Side-chain changes in a nanobody against ribosomal protein bL21c

A loop proline, flanked by isoleucine and glycine and close to acidic residues, marks this site on large ribosomal subunit protein bL21c. The binder is a 118-residue nanobody with binding loops CDR1, CDR2 and CDR3. All structures and binding outcomes here are computed predictions, untested by experiment.

Target sequence: MLYAIIEADGKQMWIEPGKYYDVNYIPGEPGDYIQFNKVLVLRQENDIYVGKPCIQSIIIKAKILKHLKSKKITVFKIKPKKNSRKKQGHRQKLTRLLIEEFYNQI

Starting binder sequence: QVQLQESGGGLVQAGGSLRLSCTTSGFTRSLSFLSWFRQAPGEEREFVGRIDVISGRTRYADSVKGRFTISRDNAKNTFYLQMNSLKTEDTAVYYCAAYDSNSWEYYWGQGTQVTVSS

A model of the two together, with the target as the first chain:
């Protein structure tokens, strides 16, 4: 079993090689790579490595697959009596990343 | 904390060449894109080009394709913008930028002026 827990954008993410994840927009093009180096936990088979706070030797590569928008959400609005405010859609820009192999930098 | 420092700007005649440098420092292991932008007076900042740190793939704005080349020297933590066949329209403040995928942010240099005279 192979996975990592990373910290990115102030959040922790459980990631596995070969799987894709939708994250906040990244200014790149499909086929471009990004890397993550704040690896908090790494599981390899029966071994679990826990960073203090990060495992310094591990870099995780991810490939941008495409950009997309989240599904439309209705933003809450205060509606005074006798006054209707238009329903507003908001769609957050997202980037789909394919997590590739984890690799040891040293 | 990523820090960027541009150098190499100046005055050049149309048709000439100039090479800009950007030195990166700090926690650079999470940088994914190294980019050049430019801003002429009264205009919005314009993308010029970038290099993908991992693949080495480059991309350029249509206005500079074939004339500008980005390259990188990993040993010096420096990347370059080689500008050839310069035009008066290339006059701008040029900014280097680095995208940090841990913080989801661009970090910017202070800019360097490039002036192309006819």

Numbering is sequential along each chain and follows no antibody scheme. Each step makes one change to the parent sequence, meaning the best binder so far.

Step 1 makes Asp52Met in CDR2. The aspartate lies against target Tyr33, hydrogen-bonds to its backbone and sits near the like charge of target Asp32. The binder is predicted to bind as before, so the parent sequence stands. Methionine touches only Asp32, which binder Phe33 no longer reaches. Relief of repulsion may be offset by the lost hydrogen bond.

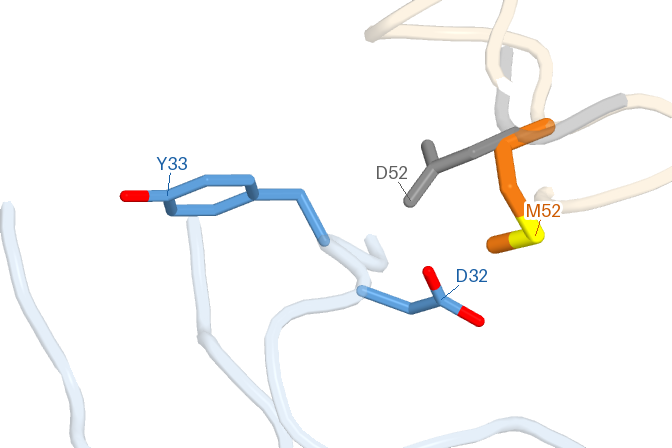
Asp52Met beside target Asp32 and Tyr33, with the old side chain gray, the new one orange and target residues blue. These views use one predicted model apiece and draw its polar contacts as dashes; the text follows the consensus of the predictions, so the two can differ.

Step 2 makes Tyr106Asp in CDR3, where the tyrosine rests on target Pro27. Predicted affinity matches that of the parent sequence, which is retained. Aspartate only grazes Pro27, and binder Arg50 loses contact with target Gly28 and its salt bridge to target Asp32. The ring contact appears dispensable.

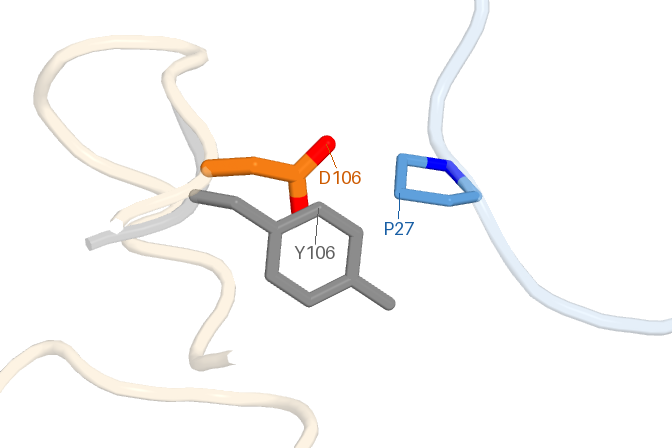
Tyr106Asp beside target Pro27.

Step 3 makes Arg59Trp in CDR2, where the arginine lies against target Glu29. With this change, the complex is expected to form less readily, and arginine stays. The variant cannot be placed reliably on the target, so contacts offer no explanation, although a bulky, rigid ring may fit poorly here.

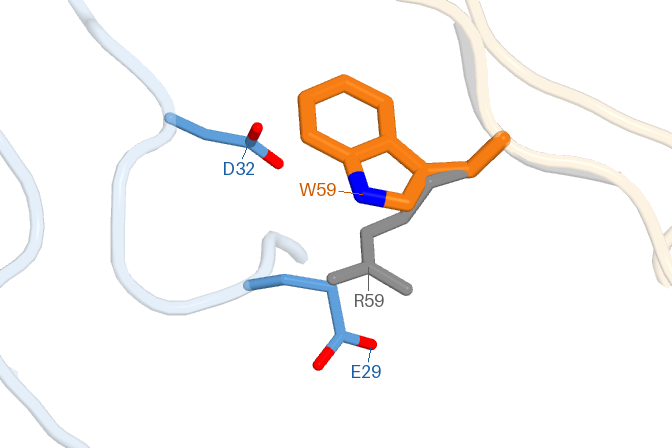
Arg59Trp laid onto the parent's pose, with target Glu29 and Asp32.

Step 4 makes Ile54His in CDR2. The isoleucine nestles against target strand residues Tyr33, Ile34, Gln35 and Lys61. The binder is now predicted to bind less readily, and the change is dropped. No dependable bound arrangement emerges. A polar ring is plausibly a poor substitute for branched hydrocarbon on this surface.

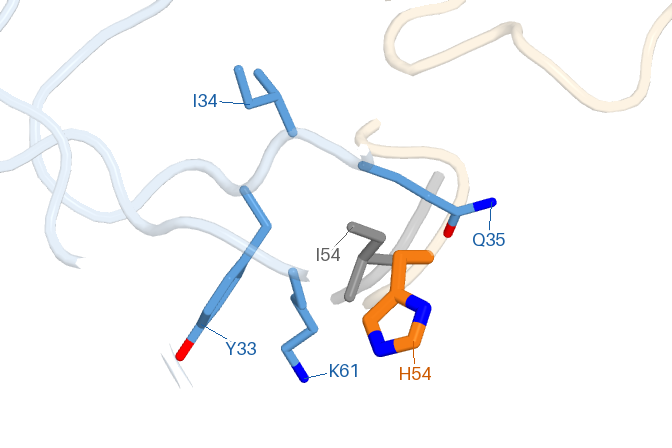
Ile54His with target Tyr33, Ile34, Gln35 and Lys61.

Step 5 makes Ile54Gln, replacing the same isoleucine on the same patch. Computed affinity decreases relative to the parent sequence, so isoleucine remains. The bound geometry is again uncertain, but both polar replacements suggest a preference for nonpolar packing.

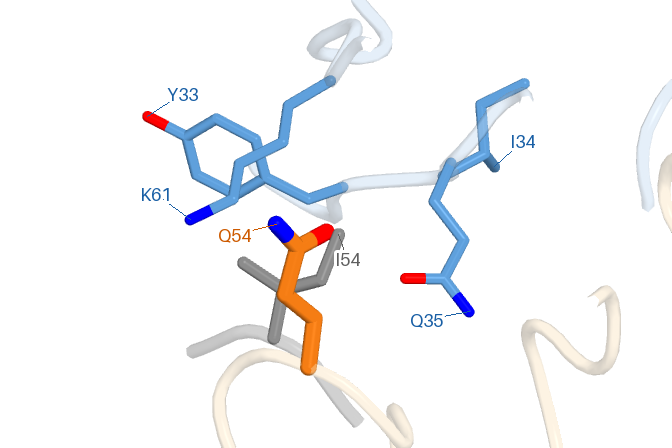
Ile54Gln with target Tyr33, Ile34, Gln35 and Lys61.

Step 6 makes Asp52Asn, at the aspartate beside target Asp32 and Tyr33. The complex is predicted to form more readily, and this variant becomes the parent sequence. Asparagine keeps the Tyr33 contact and backbone hydrogen bond. Elsewhere, binder Arg50 loses its salt bridge to target Asp32, binder Ile54 its contact with target Lys61, and binder Ser101 its bond to the target Gln35 backbone. The likely benefit is removing the charge while preserving the bond that methionine gives up.

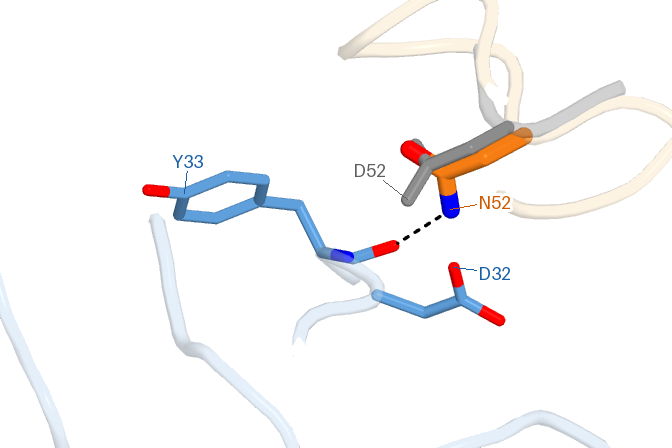
Asp52Asn beside target Asp32 and Tyr33.

Step 7 makes Arg29Met in CDR1. The arginine hydrogen-bonds to target Gln105 and, through its own backbone, to target Gln35. The binder is expected to bind as before, and the change is not kept. Methionine merely brushes target Gln35, Asn37, Ile59 and Gln105, suggesting that arginine's bonds add little.

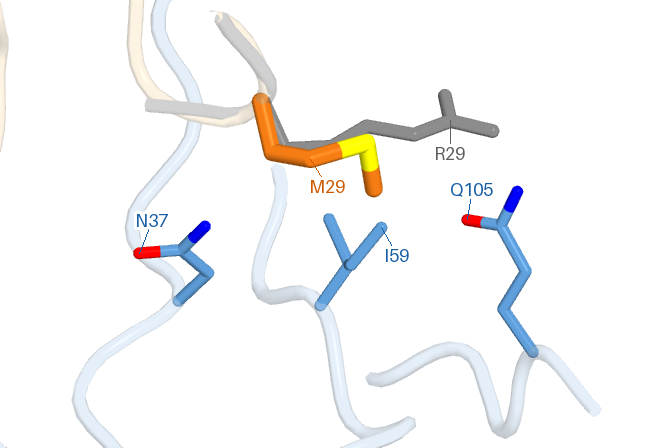
Arg29Met with target Asn37, Ile59 and Gln105.

Step 8 makes Tyr99Phe in CDR3, where the ring covers target Ile26 and Pro27. Modelled affinity is about level with the parent sequence, which stands. Phenylalanine keeps these contacts, so the hydroxyl seems unnecessary. Binder Arg29 and Ile54 reach target Ile59 and Lys61, respectively, and binder Ser101 regains its bond, while binder Asn102 loses one to the target Asn37 backbone.

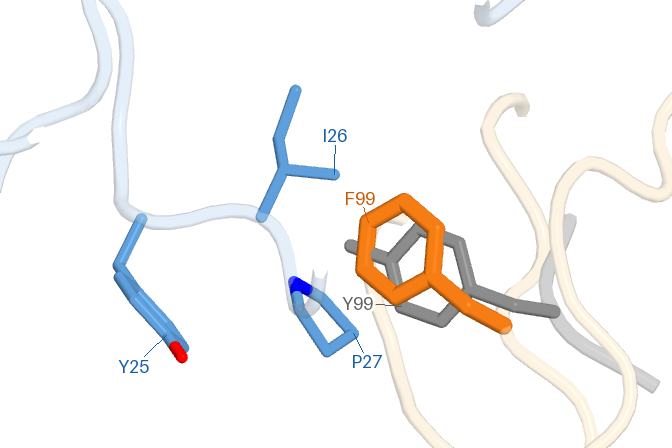
Tyr99Phe with target Tyr25, Ile26 and Pro27.

Step 9 makes Arg29Phe, at the arginine bonded to target Gln35 and Gln105. The complex is expected to form about as readily, leaving the parent sequence in place. Phenylalanine retains only the bond from its backbone to Gln35, and its ring apparently finds nothing useful to cover.

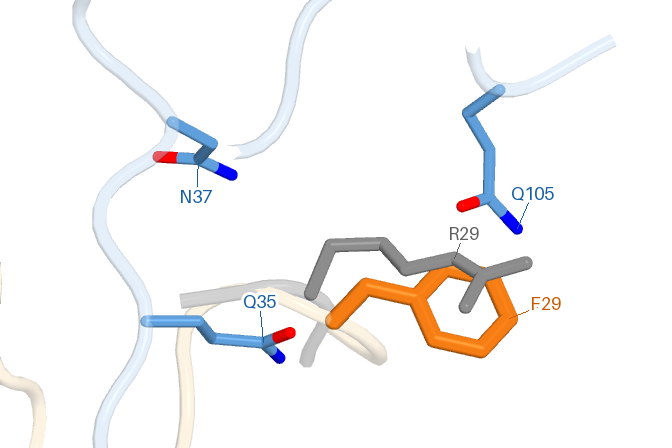
Arg29Phe with target Gln35, Asn37 and Gln105.

Step 10 makes Tyr99Trp, at the tyrosine over target Ile26 and Pro27. The binder is now predicted to bind far more readily, and the change is carried forward. Tryptophan touches the same residues. Binder Arg50 and Ser101 gain hydrogen bonds to the target backbone at Pro27 and Gln35, and binder Arg29 meets target Ile59. Binder Leu31 and Asn102 lose bonds to target Gln35 and the Asn37 backbone, respectively. Since phenylalanine brings no gain, the larger ring probably helps by covering this nonpolar patch more fully.

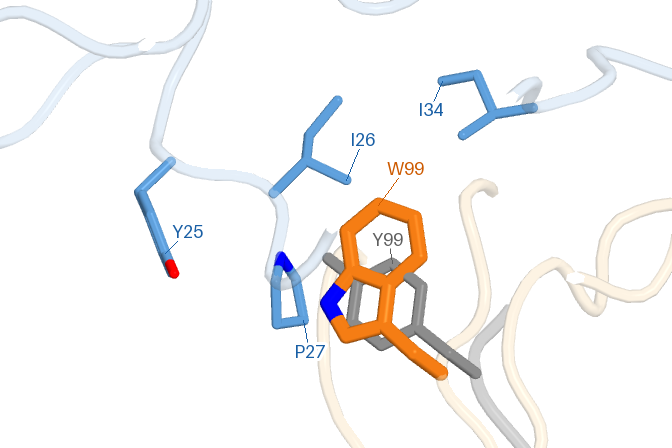
Tyr99Trp with target Tyr25, Ile26, Pro27 and Ile34.

Step 11 makes Arg59Leu, at an arginine that now both touches target Glu29 and forms a salt bridge with it. Predicted affinity matches that of the parent sequence, and arginine stays. Leucine keeps the contact without the charge pair, while binder Thr28 gains a hydrogen bond to target Asn37. Tryptophan's earlier penalty may therefore reflect size or shape more than lost charge.

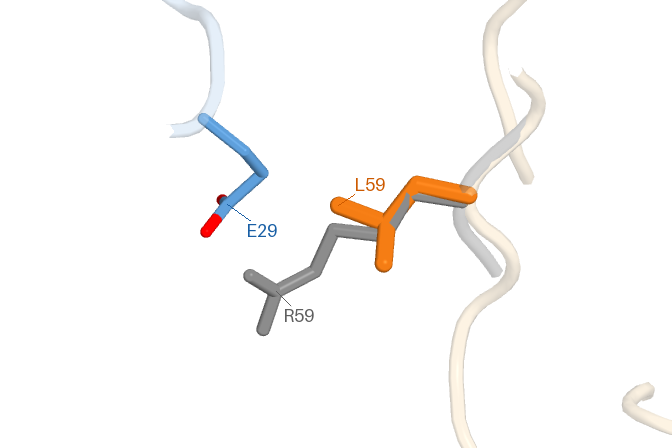
Arg59Leu beside target Glu29.

Step 12 makes Trp104Asn in CDR3. The tryptophan sits among target Ala8, Asp9, Val23, Asn24, Ile26 and Phe36, bonding to the target backbone at Asn24 and Tyr25. The complex is predicted to form about as readily, and the parent sequence is retained. Asparagine hydrogen-bonds to Asp9 and the Tyr25 backbone. Binder Arg29 gains a bond to target Gln35 and binder Trp99 reaches target Ile34, while binder Arg50 loses its bond to target Pro27. These gains may compensate, but do not fully explain why so much packing can be spared.

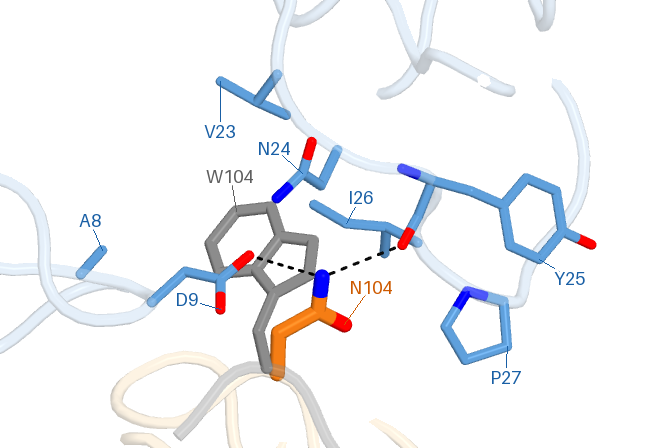
Trp104Asn with target Ala8, Asp9 and Val23 through Pro27.

Step 13 makes Arg29Thr, at an arginine that now only leans on target Ile59. The binder is predicted to bind more readily, and the variant becomes the parent sequence. Both the new threonine and binder Thr28 hydrogen-bond to target Asn37. A short hydroxyl-bearing side chain probably suits that amide better than methionine or phenylalanine, although those changes were made in an earlier parent sequence.

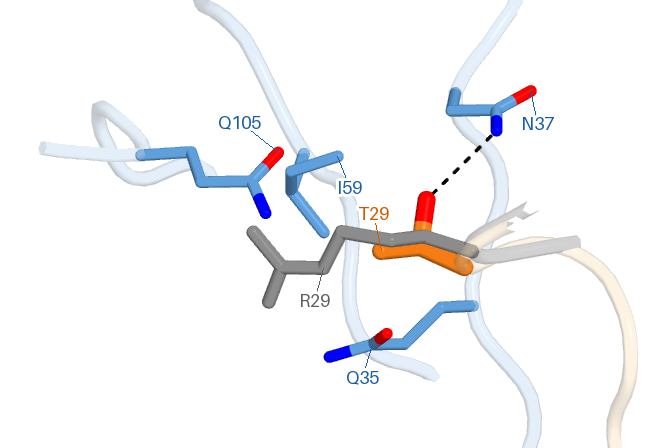
Arg29Thr with target Gln35, Asn37, Ile59 and Gln105.

Step 14 makes Asn52His. The asparagine touches target Asp32 and bonds to the target Tyr33 backbone. Computed affinity is about unchanged, and asparagine is kept. Histidine preserves these interactions and adds packing against Tyr33, while binder Ile54 loses contact with target Ile34 and binder Arg57 its bond to the target Gly31 backbone. A largely neutral hydrogen-bonding group again seems sufficient.

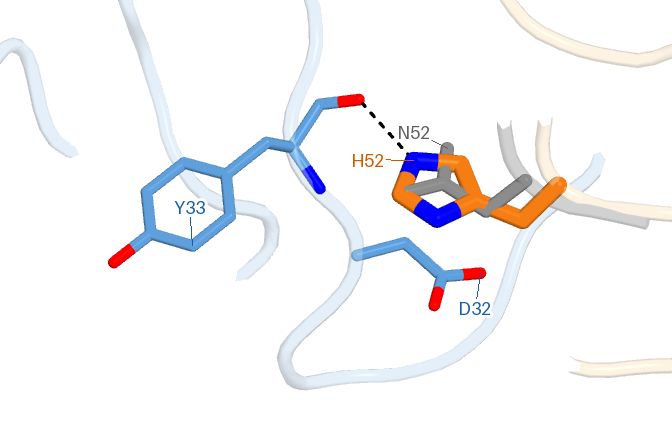
Asn52His beside target Asp32 and Tyr33.

Step 15 makes Ser32Thr in CDR1, where the serine abuts target Ile34. The complex is expected to form about as readily, so serine remains. Threonine also reaches target Gln35, and binder Thr29 meets target Ile59, but binder Thr28 loses its bond to target Asn37. These shifts may cancel.

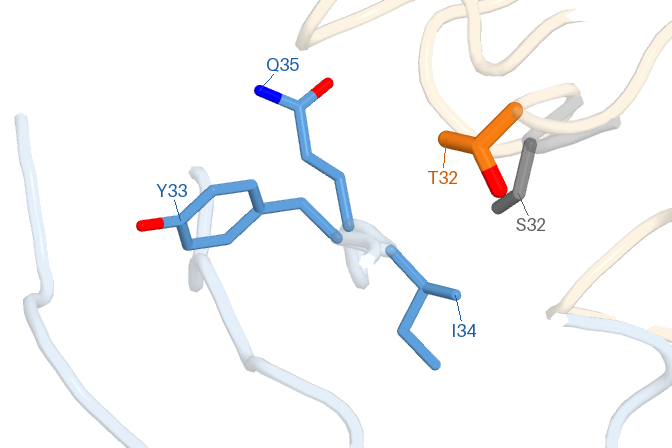
Ser32Thr with target Tyr33, Ile34 and Gln35.

Step 16 makes Arg50Lys in CDR2. The arginine runs along target Pro27 and Gly28, bonds to the Pro27 backbone and forms a salt bridge with target Glu29. The binder is predicted to bind as before, and arginine is retained. Lysine gives up Pro27 but keeps Gly28 and pairs with both Glu29 and target Asp32, while binder Phe33 reaches target Ile26. Either positive side chain appears to suit this acidic stretch.

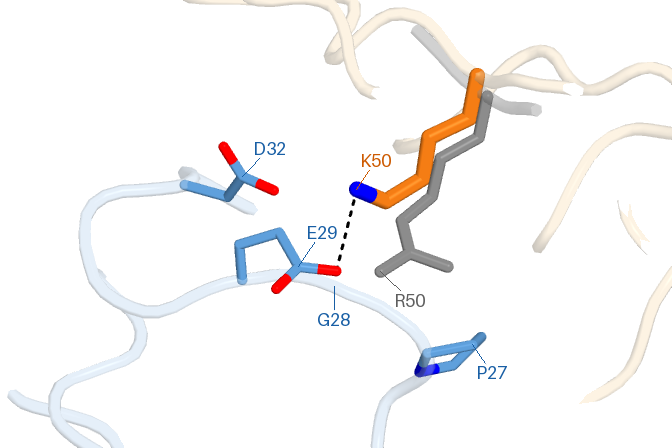
Arg50Lys with target Pro27, Gly28, Glu29 and Asp32.

The best design overall carries Arg29Thr, Asp52Asn and Tyr99Trp. It ranks far above the start in predicted binding, and its interface is modelled with confidence.

Final binder sequence: QVQLQESGGGLVQAGGSLRLSCTTSGFTTSLSFLSWFRQAPGEEREFVGRINVISGRTRYADSVKGRFTISRDNAKNTFYLQMNSLKTEDTAVYYCAAWDSNSWEYYWGQGTQVTVSS

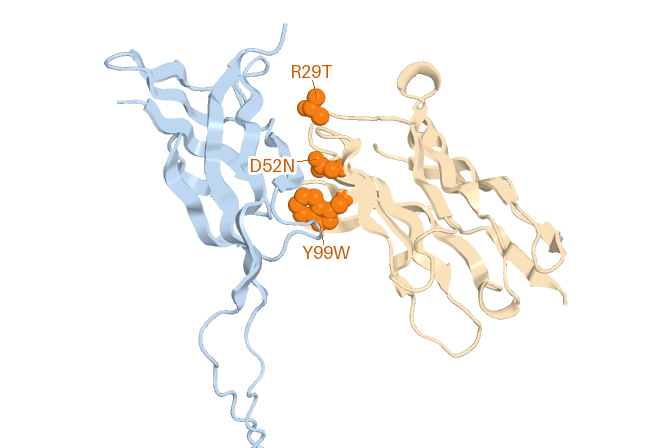
The final complex, with the target pale blue, the binder pale orange and side chains that differ from the start as orange spheres.

Against this target, the predictions favor a large aromatic side chain at binder position 99, with tryptophan over target Ile26 and Pro27 giving the largest gain. They also favor a neutral hydrogen-bonding residue at binder position 52 for the target Tyr33 backbone, nonpolar isoleucine at 54 against the target strands, and threonine at 29 beside target Asn37. Arginine or lysine at binder position 50 complements the acidic stretch around target Glu29. Binder Trp104 makes broad contact, yet it and binder Tyr106 each tolerate the smaller polar replacement tried. The predictions argue against a negative charge at binder position 52 next to target Asp32, polar histidine or glutamine at 54, and bulky tryptophan at 59.